# Fitting a nanobody to the surface of ThiS

How does a binder hold a surface that mixes greasy side chains with amides, a carboxylate and exposed backbone? It has to cover the nonpolar parts without depriving the polar ones of hydrogen bonds. That is the problem posed by this site on ThiS, a sulfur carrier protein from Pseudomonas.

The target sequence: MIELHINGEAHRLPQPCTLGELLQRLDLQQRRVAAELNGWVIPRSQHGACVLADGDRLELVHAIGGG

The starting nanobody: QVQLVESGGGLVQAGGSLRLSCAVSGRISSRLFVGWFRQAPGKEREFVAGILLRYGVTYVADSAKGRFTISRDNAKNSVYLQMDSLKPEDTALYYCAASSEGSSNDDIPEENYDYWGQGTQVTVSS

This is the structural model for those sequences.
Amino acid sequence: MIELHINGEAHRLPQPCTLGELLQRLDLQQRRVAAELNGWVIPRSQHGACVLADGDRLELVHAIGGG
Amino acid sequence: QVQLVESGGGLVQAGGSLRLSCAVSGRISSRLFVGWFRQAPGKEREFVAGILLRYGVTYVADSAKGRFTISRDNAKNSVYLQMDSLKPEDTALYYCAASSEGSSNDDIPEENYDYWGQGTQVTVSS
Repeated sequence: MIELHINGEAHRLPQPCTLGELLQRLDLQQRRVAAELNGWVIPRSQHGACVLADGDRLELVHAIGGG
Repeated sequence: QVQLVESGGGLVQAGGSLRLSCAVSGRISSRLFVGWFRQAPGKEREFVAGILLRYGVTYVADSAKGRFTISRDNAKNSVYLQMDSLKPEDTALYYCAASSEGSSNDDIPEENYDYWGQGTQVTVSS
């Protein structure tokens, strides 16, 4: 139904989902992951309300401390 | 191709509230980011808050956290800045601005905004 590009690879989902739901499906919900949607970093507190759309580009990066 | 019209500015006593509005018209990208900037007398213009219009994801500067809230009305293509607990140092000319391109994980730099409103004055008396 929708197609996402996650870290440069195509993923197809039967229906739209939130960023939070996607991270759960990828077994990343318990990890410190920074998510960048179409070039914008999405705050972790808002992952659950951010509904992904067809053609969205998502970059997922493990947030390693220190800066 | 995108037009921004601010409203809602005015004079208010310290501790009071104002709601600024930004009406967005023209060719509205599905990836449009709308932000508020302000410039106080003698200071550089600074980011206050912004929102990804399609997704509703918000960003608020440290100086505004806990006092200012940004929101949108999808039906009207409008963005609102609710300003509570106003202080005299919030006195500034407030600008609505829009960017159709994503940012590179940094603070949202002013040069990435392609469209700017004319500004609305907020004056907070002590």

Residues are numbered sequentially along each chain, not by an antibody convention. Every structure here is modelled, and every effect on binding is predicted from those models rather than measured.

At the outset, the binder's Phe33, Leu52, Ser103 and Ile108 touch the target's Trp40, while CDR2 also reaches the target's Leu37, Gln46 and Cys50. Each step modifies the best design so far, the current lead, and substitutions are always in the binder.

## 1. Position 33

Tryptophan in place of Phe33 gives a large predicted loss. This CDR1 phenylalanine rests against the target's Trp40, and the larger ring may not fit there. The variant has no reliable pose, so crowding is only an inference. Phe33 stays.

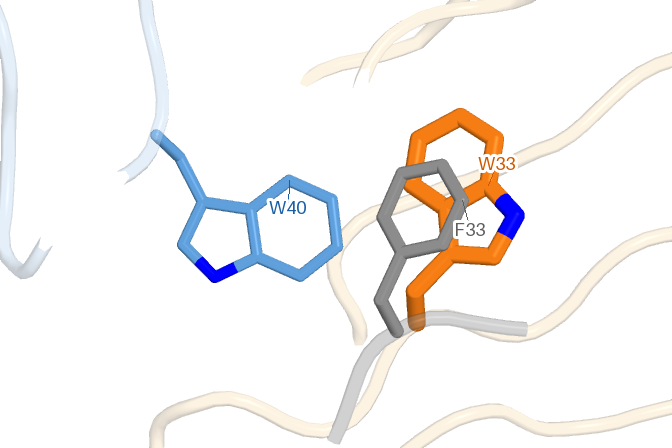
Tryptophan in place of Phe33 near the target's Trp40, with the old side chain gray, the new one orange and target residues blue. In every panel, a dashed line is a polar contact in that particular model; the description keeps to bonds found in a majority of the models.

## 2. Positions 33 and 59

Threonine in place of both Phe33 and Tyr59 is expected to hurt badly. In the lead, CDR2's Tyr59 contacts the target's Pro43 and hydrogen-bonds to its Val41 backbone. Removing both rings probably sacrifices packing, but no dependable complex emerges, and we cannot divide the blame. Both are dropped.

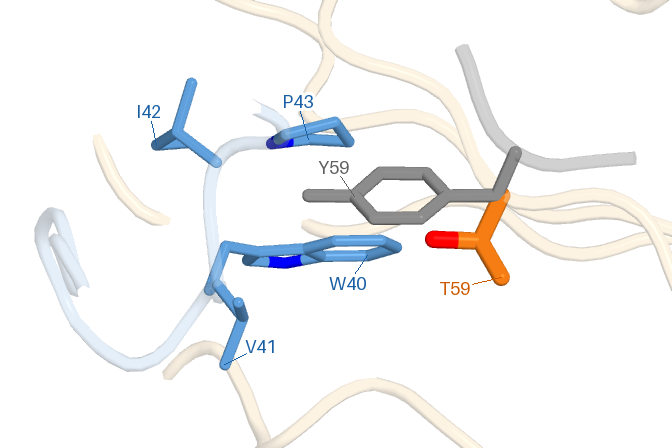
Threonine in place of Tyr59, with the target's Trp40, Val41, Ile42 and Pro43.

## 3. Positions 55 and 57

Arginine in place of Tyr55, with asparagine in place of Val57, brings a steep predicted loss. Tyr55 lies against the target's Leu37 and Cys50 and hydrogen-bonds to its Asn38 and Asp56; Val57 meets the target's Ile42 and Cys50. Such polar replacements plausibly suit this greasy patch poorly, though their placement is uncertain. The lead stands.

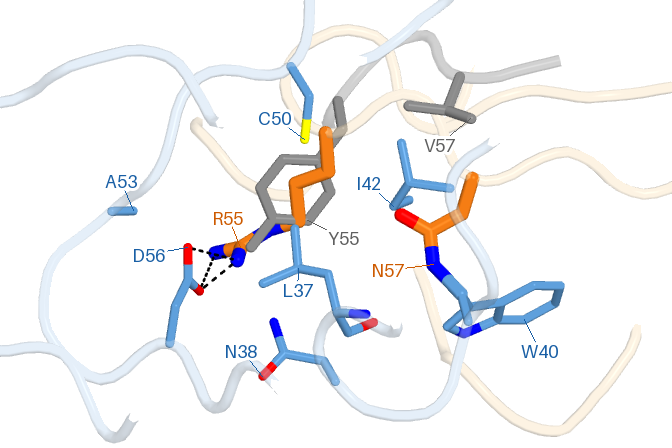
Arginine in place of Tyr55 and asparagine in place of Val57, near the target's Leu37, Asn38, Ile42, Cys50 and Asp56.

## 4. Positions 31 and 58

Leucine in place of Arg31 and alanine in place of Thr58 are together expected to hurt severely. Arg31, in CDR1, touches the target's Asn38, while Thr58 hydrogen-bonds to the target's Gln46 through both backbone and side chain. Neither new side chain can hydrogen-bond, which may matter, but the model cannot settle on a pose. Neither is kept.

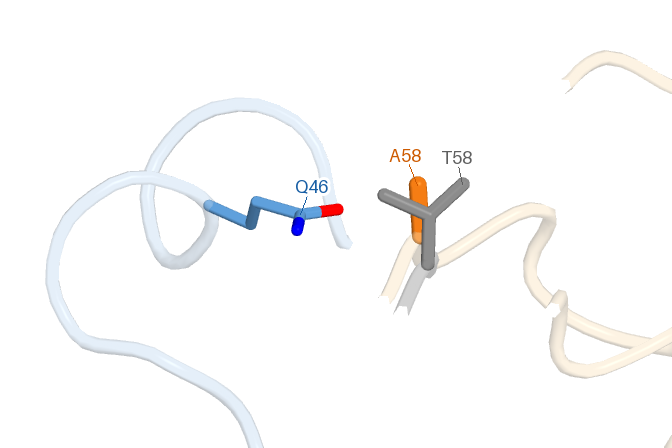
Alanine in place of Thr58, beside the target's Gln46.

## 5. Position 55

With serine in place of Tyr55, the predicted loss is large. Serine retains a hydroxyl, but is probably too short to cover the target's Leu37 or reach its Asp56. No trustworthy structure is available to confirm this. Tyrosine remains.

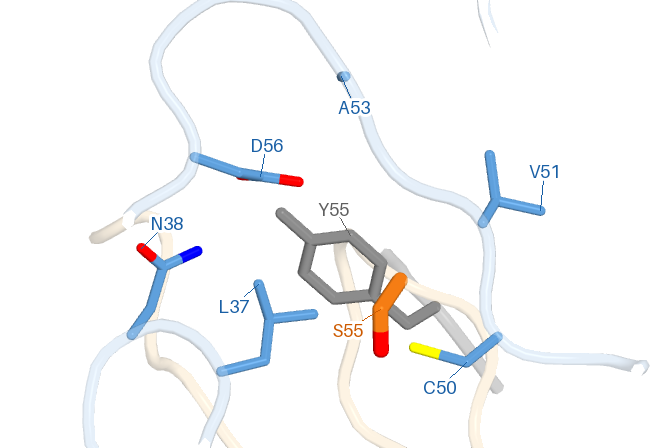
Serine in place of Tyr55, near the target's Leu37, Asn38, Cys50 and Asp56.

## 6. Position 58

Aspartate in place of Thr58 is expected to hurt greatly, and we discard it. Threonine offers the target's Gln46 a neutral hydroxyl. A carboxylate is costlier to pull from water, a possible explanation, although the binding geometry is unresolved.

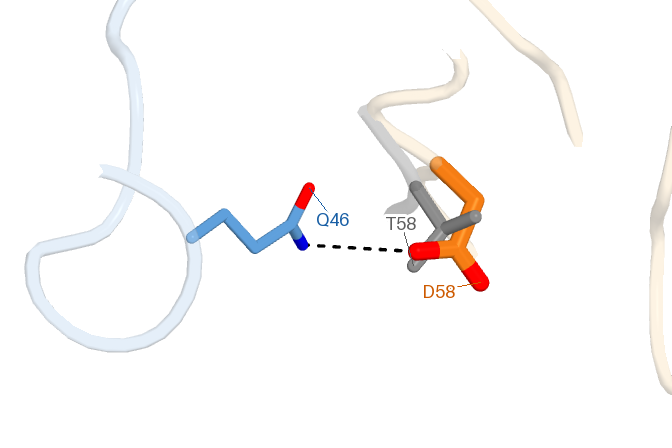
Aspartate in place of Thr58, beside the target's Gln46.

## 7. Position 103

Glycine in place of Ser103 leaves predicted binding about level. This CDR3 residue loses its contact with the target's Trp40 but keeps a backbone-to-backbone hydrogen bond with the target's Gly39. The side chain apparently contributes little. With nothing gained, serine stays.

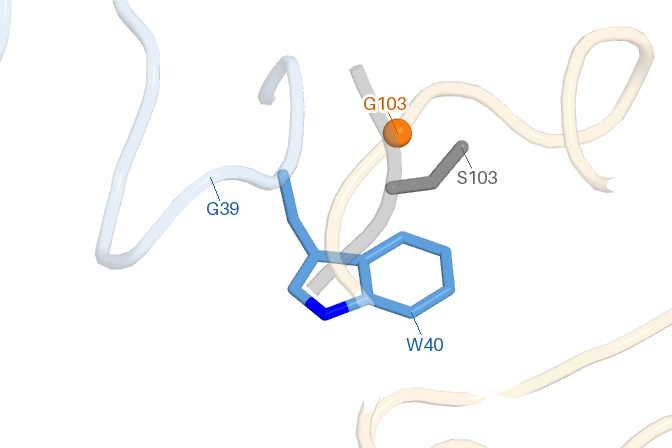
Glycine in place of Ser103, with the target's Gly39 and Trp40.

## 8. Position 57

A large predicted loss follows phenylalanine in place of Val57. Both are nonpolar, so size or shape is the likely problem: valine fits against the target's Ile42 and Cys50, where a ring may lack room. The variant cannot be placed convincingly and is set aside.

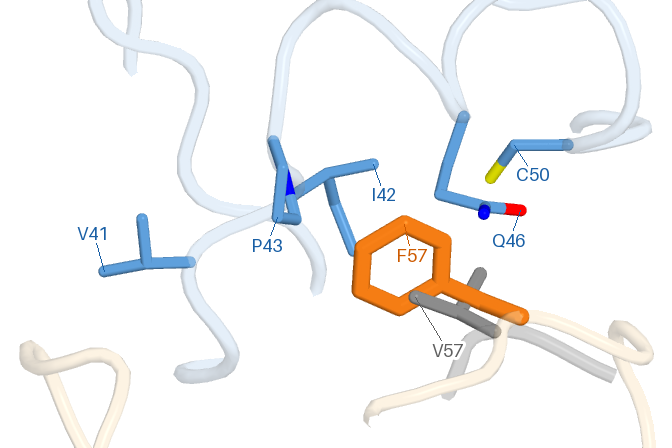
Phenylalanine in place of Val57, near the target's Ile42, Pro43, Gln46 and Cys50.

## 9. Position 58

Tyrosine in place of Thr58 gives a predicted gain. The backbone hydrogen bond to the target's Gln46 survives, while the side-chain bond gives way to packing against that glutamine. A broad ring seems to serve better here than a small hydroxyl. This becomes the current lead.

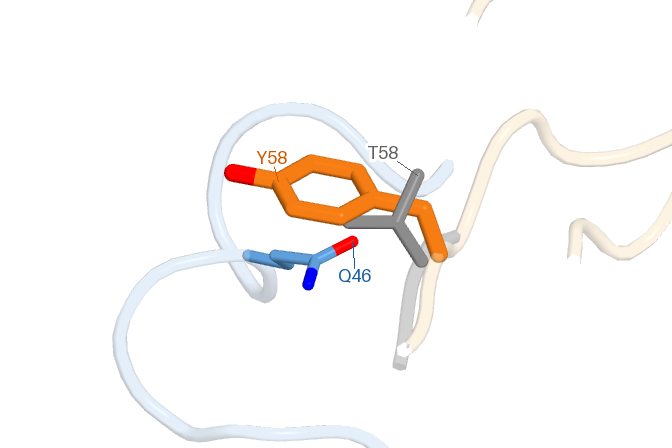
Tyrosine in place of Thr58, beside the target's Gln46.

## 10. Positions 58 and 104

Threonine in place of Tyr58, with aspartate in place of Ser104, is expected to hurt. Packing on the target's Gln46 disappears, as does Tyr59's contact with the target's Trp40. Ser104 only grazes the target's Gly39 to Val41, and aspartate makes no lasting contact. Undoing the previous gain could explain the loss, leaving aspartate's role unclear. The lead is unchanged.

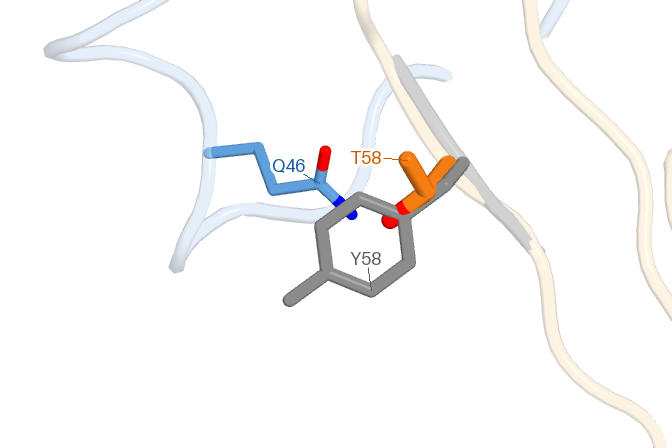
Threonine in place of Tyr58, beside the target's Gln46.

## 11. Positions 55 and 59

Phenylalanine in place of Tyr55 and leucine in place of Tyr59 produce a heavy predicted loss. Gone are the hydroxyls available to the target's Asn38, Asp56 and Val41 backbone, along with the ring against its Trp40 and Pro43. Lacking a credible pose, we cannot say which matters most. Both tyrosines remain.

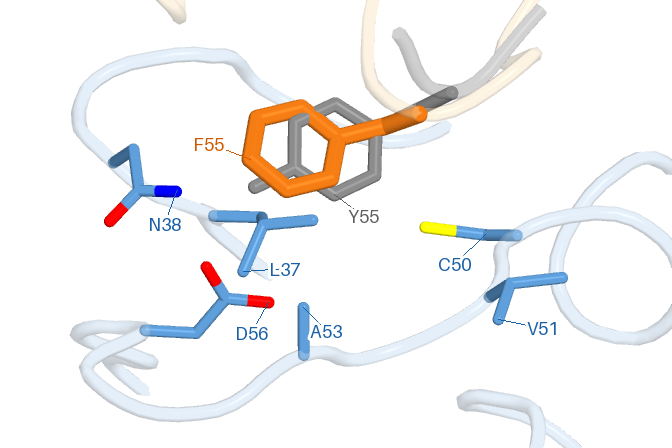
Phenylalanine in place of Tyr55, near the target's Leu37, Asn38, Cys50 and Asp56.

## 12. Position 55

Histidine in place of Tyr55 makes little predicted difference. It still touches the target's Leu37 and hydrogen-bonds to its Asp56. Contacts with the target's Asn38 and Cys50 go, but a backbone-to-backbone bond with its Val51 appears. A polar ring seems able to do either version of the job. The lead keeps tyrosine.

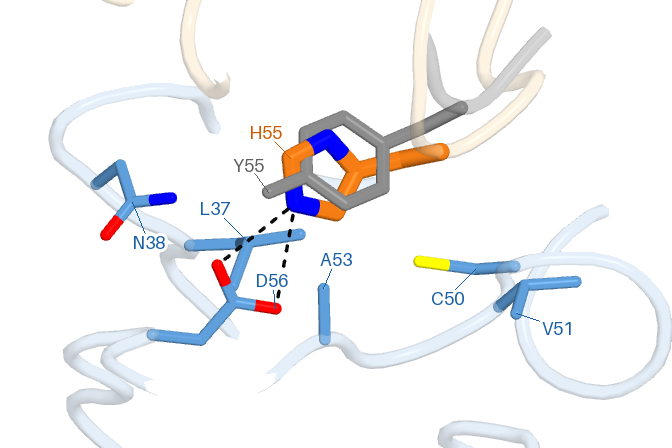
Histidine in place of Tyr55, near the target's Leu37, Asn38, Cys50, Val51 and Asp56.

## 13. Positions 55 and 59

Threonine in place of Tyr55, plus serine in place of Tyr59, is expected to hurt sharply. Short hydroxyl side chains probably cannot reproduce the rings' packing on the target's Leu37, Trp40 and Pro43. That echoes serine at position 55, though the pose is too doubtful to interpret. We keep neither.

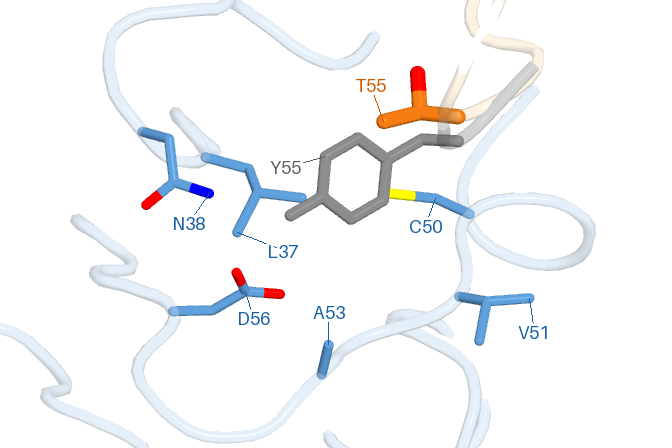
Threonine in place of Tyr55, near the target's Leu37, Asn38, Cys50 and Asp56.

## 14. Position 100

Aspartate in place of Ser100 yields a predicted loss and is not adopted. Neither version of this CDR3 residue holds a contact with ThiS, and Ser103 actually gains one with the target's Trp40. The contacts do not explain this result.

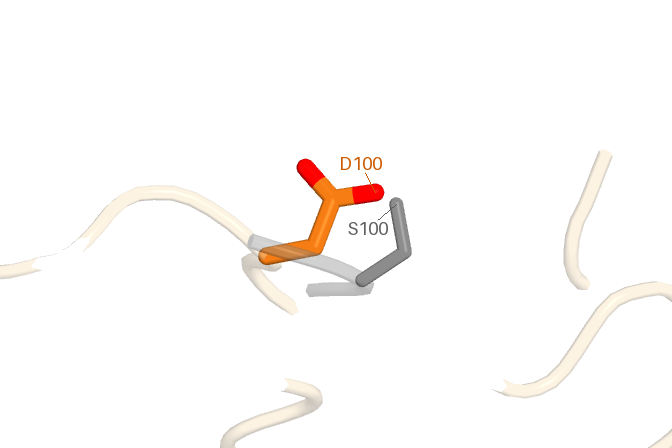
Aspartate in place of Ser100, with no target residue close enough to draw.

## 15. Positions 54 and 55

Tyrosine in place of Arg54, with histidine in place of Tyr55, is expected to help. Arginine only brushes the target's Ala53; tyrosine lies against both its Val51 and Ala53. His55 again bonds to the target's Asp56 and Val51 backbone. Elsewhere, Arg31 gains a hydrogen bond to the target's Gly55 backbone, and Tyr59 leaves the target's Pro43.

Since histidine alone was neutral, the new nonpolar packing probably supplies the gain, perhaps with histidine's assistance. Both substitutions enter the current lead.

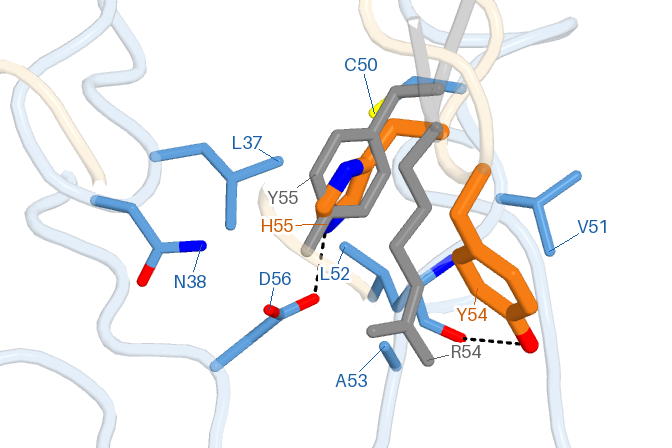
Tyrosine in place of Arg54 and histidine in place of Tyr55, near the target's Leu37, Val51, Ala53 and Asp56.

## 16. Positions 55 and 58

Tyrosine in place of His55 and threonine in place of Tyr58 cause a large predicted loss. Both recover their starting contacts, and Tyr59 regains the target's Pro43. However, packing on the target's Gln46 and the backbone bond to its Val51 vanish. Tyr54 also loses that valine, and Arg31 its hydrogen bonds to the target's Asn38 and Gly55. Tyr54's benefit may therefore depend on its neighbours. The lead holds.

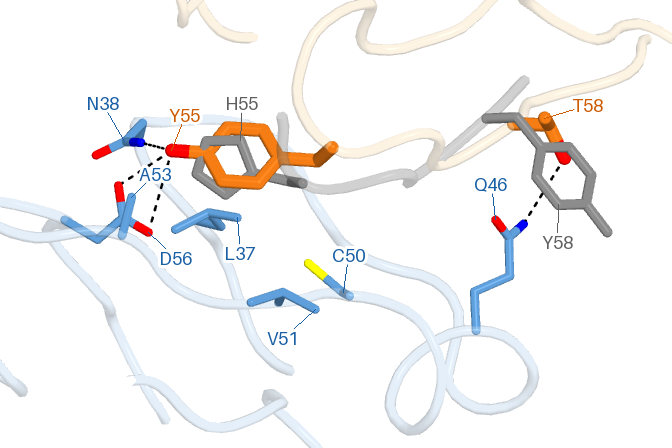
Tyrosine in place of His55 and threonine in place of Tyr58, near the target's Leu37, Asn38, Gln46, Val51 and Asp56.

## 17. Positions 59 and 108

Tryptophan in place of Tyr59, with leucine in place of Ile108, delivers a predicted gain. Trp59 gives up the hydrogen bond to the target's Val41 backbone but spans both its Trp40 and Pro43. In CDR3, Leu108 loses isoleucine's contact with the target's Trp40. The broader ring is a plausible cause, but neither substitution is tested alone. Both are carried forward.

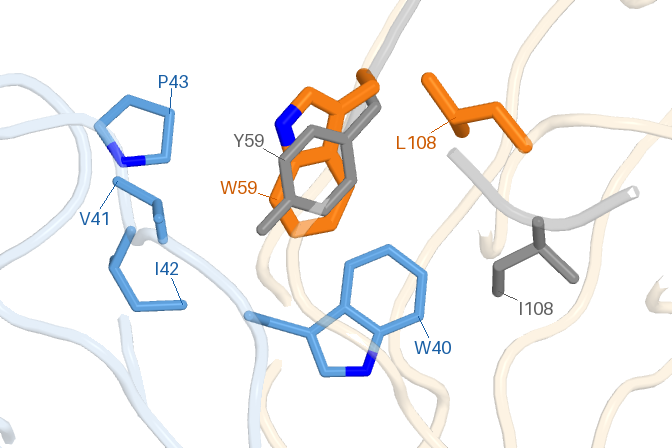
Tryptophan in place of Tyr59 and leucine in place of Ile108, with the target's Trp40, Val41, Ile42 and Pro43.

## What this target wants

The best design overall carries Tyr54, His55, Tyr58, Trp59 and Leu108. Its modelled interface is confident, and its predicted binding is far better than the starting nanobody's.

The final sequence: QVQLVESGGGLVQAGGSLRLSCAVSGRISSRLFVGWFRQAPGKEREFVAGILLYHGVYWVADSAKGRFTISRDNAKNSVYLQMDSLKPEDTALYYCAASSEGSSNDDLPEENYDYWGQGTQVTVSS

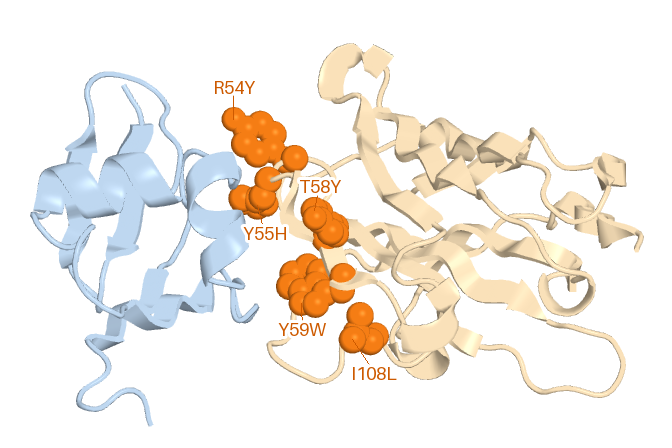
The whole final complex, with the target pale blue, the binder pale orange and side chains that differ from the start as orange spheres.

The predictions favor an interface carried mainly by CDR2 rings: tyrosine at binder position 54 against the target's Val51 and Ala53, tyrosine at 58 against its Gln46, and tryptophan at 59 across its Trp40 and Pro43. Position 55 suits a ring that can also hydrogen-bond, covering the target's Leu37 while reaching its Asp56, with histidine preferred in the company of Tyr54 and Tyr58.

They also favor keeping compact Val57 against the target's Ile42 and Cys50, and Phe33 against its Trp40. Leu52 and Arg31 retain contacts with the target's Trp40 and Asn38 respectively, though neither is tested alone.

They argue against more bulk at binder positions 33 and 57, a short side chain at 55, and aspartate at 58 or 100. Shrinking position 59 also looks risky, on the evidence of paired substitutions only.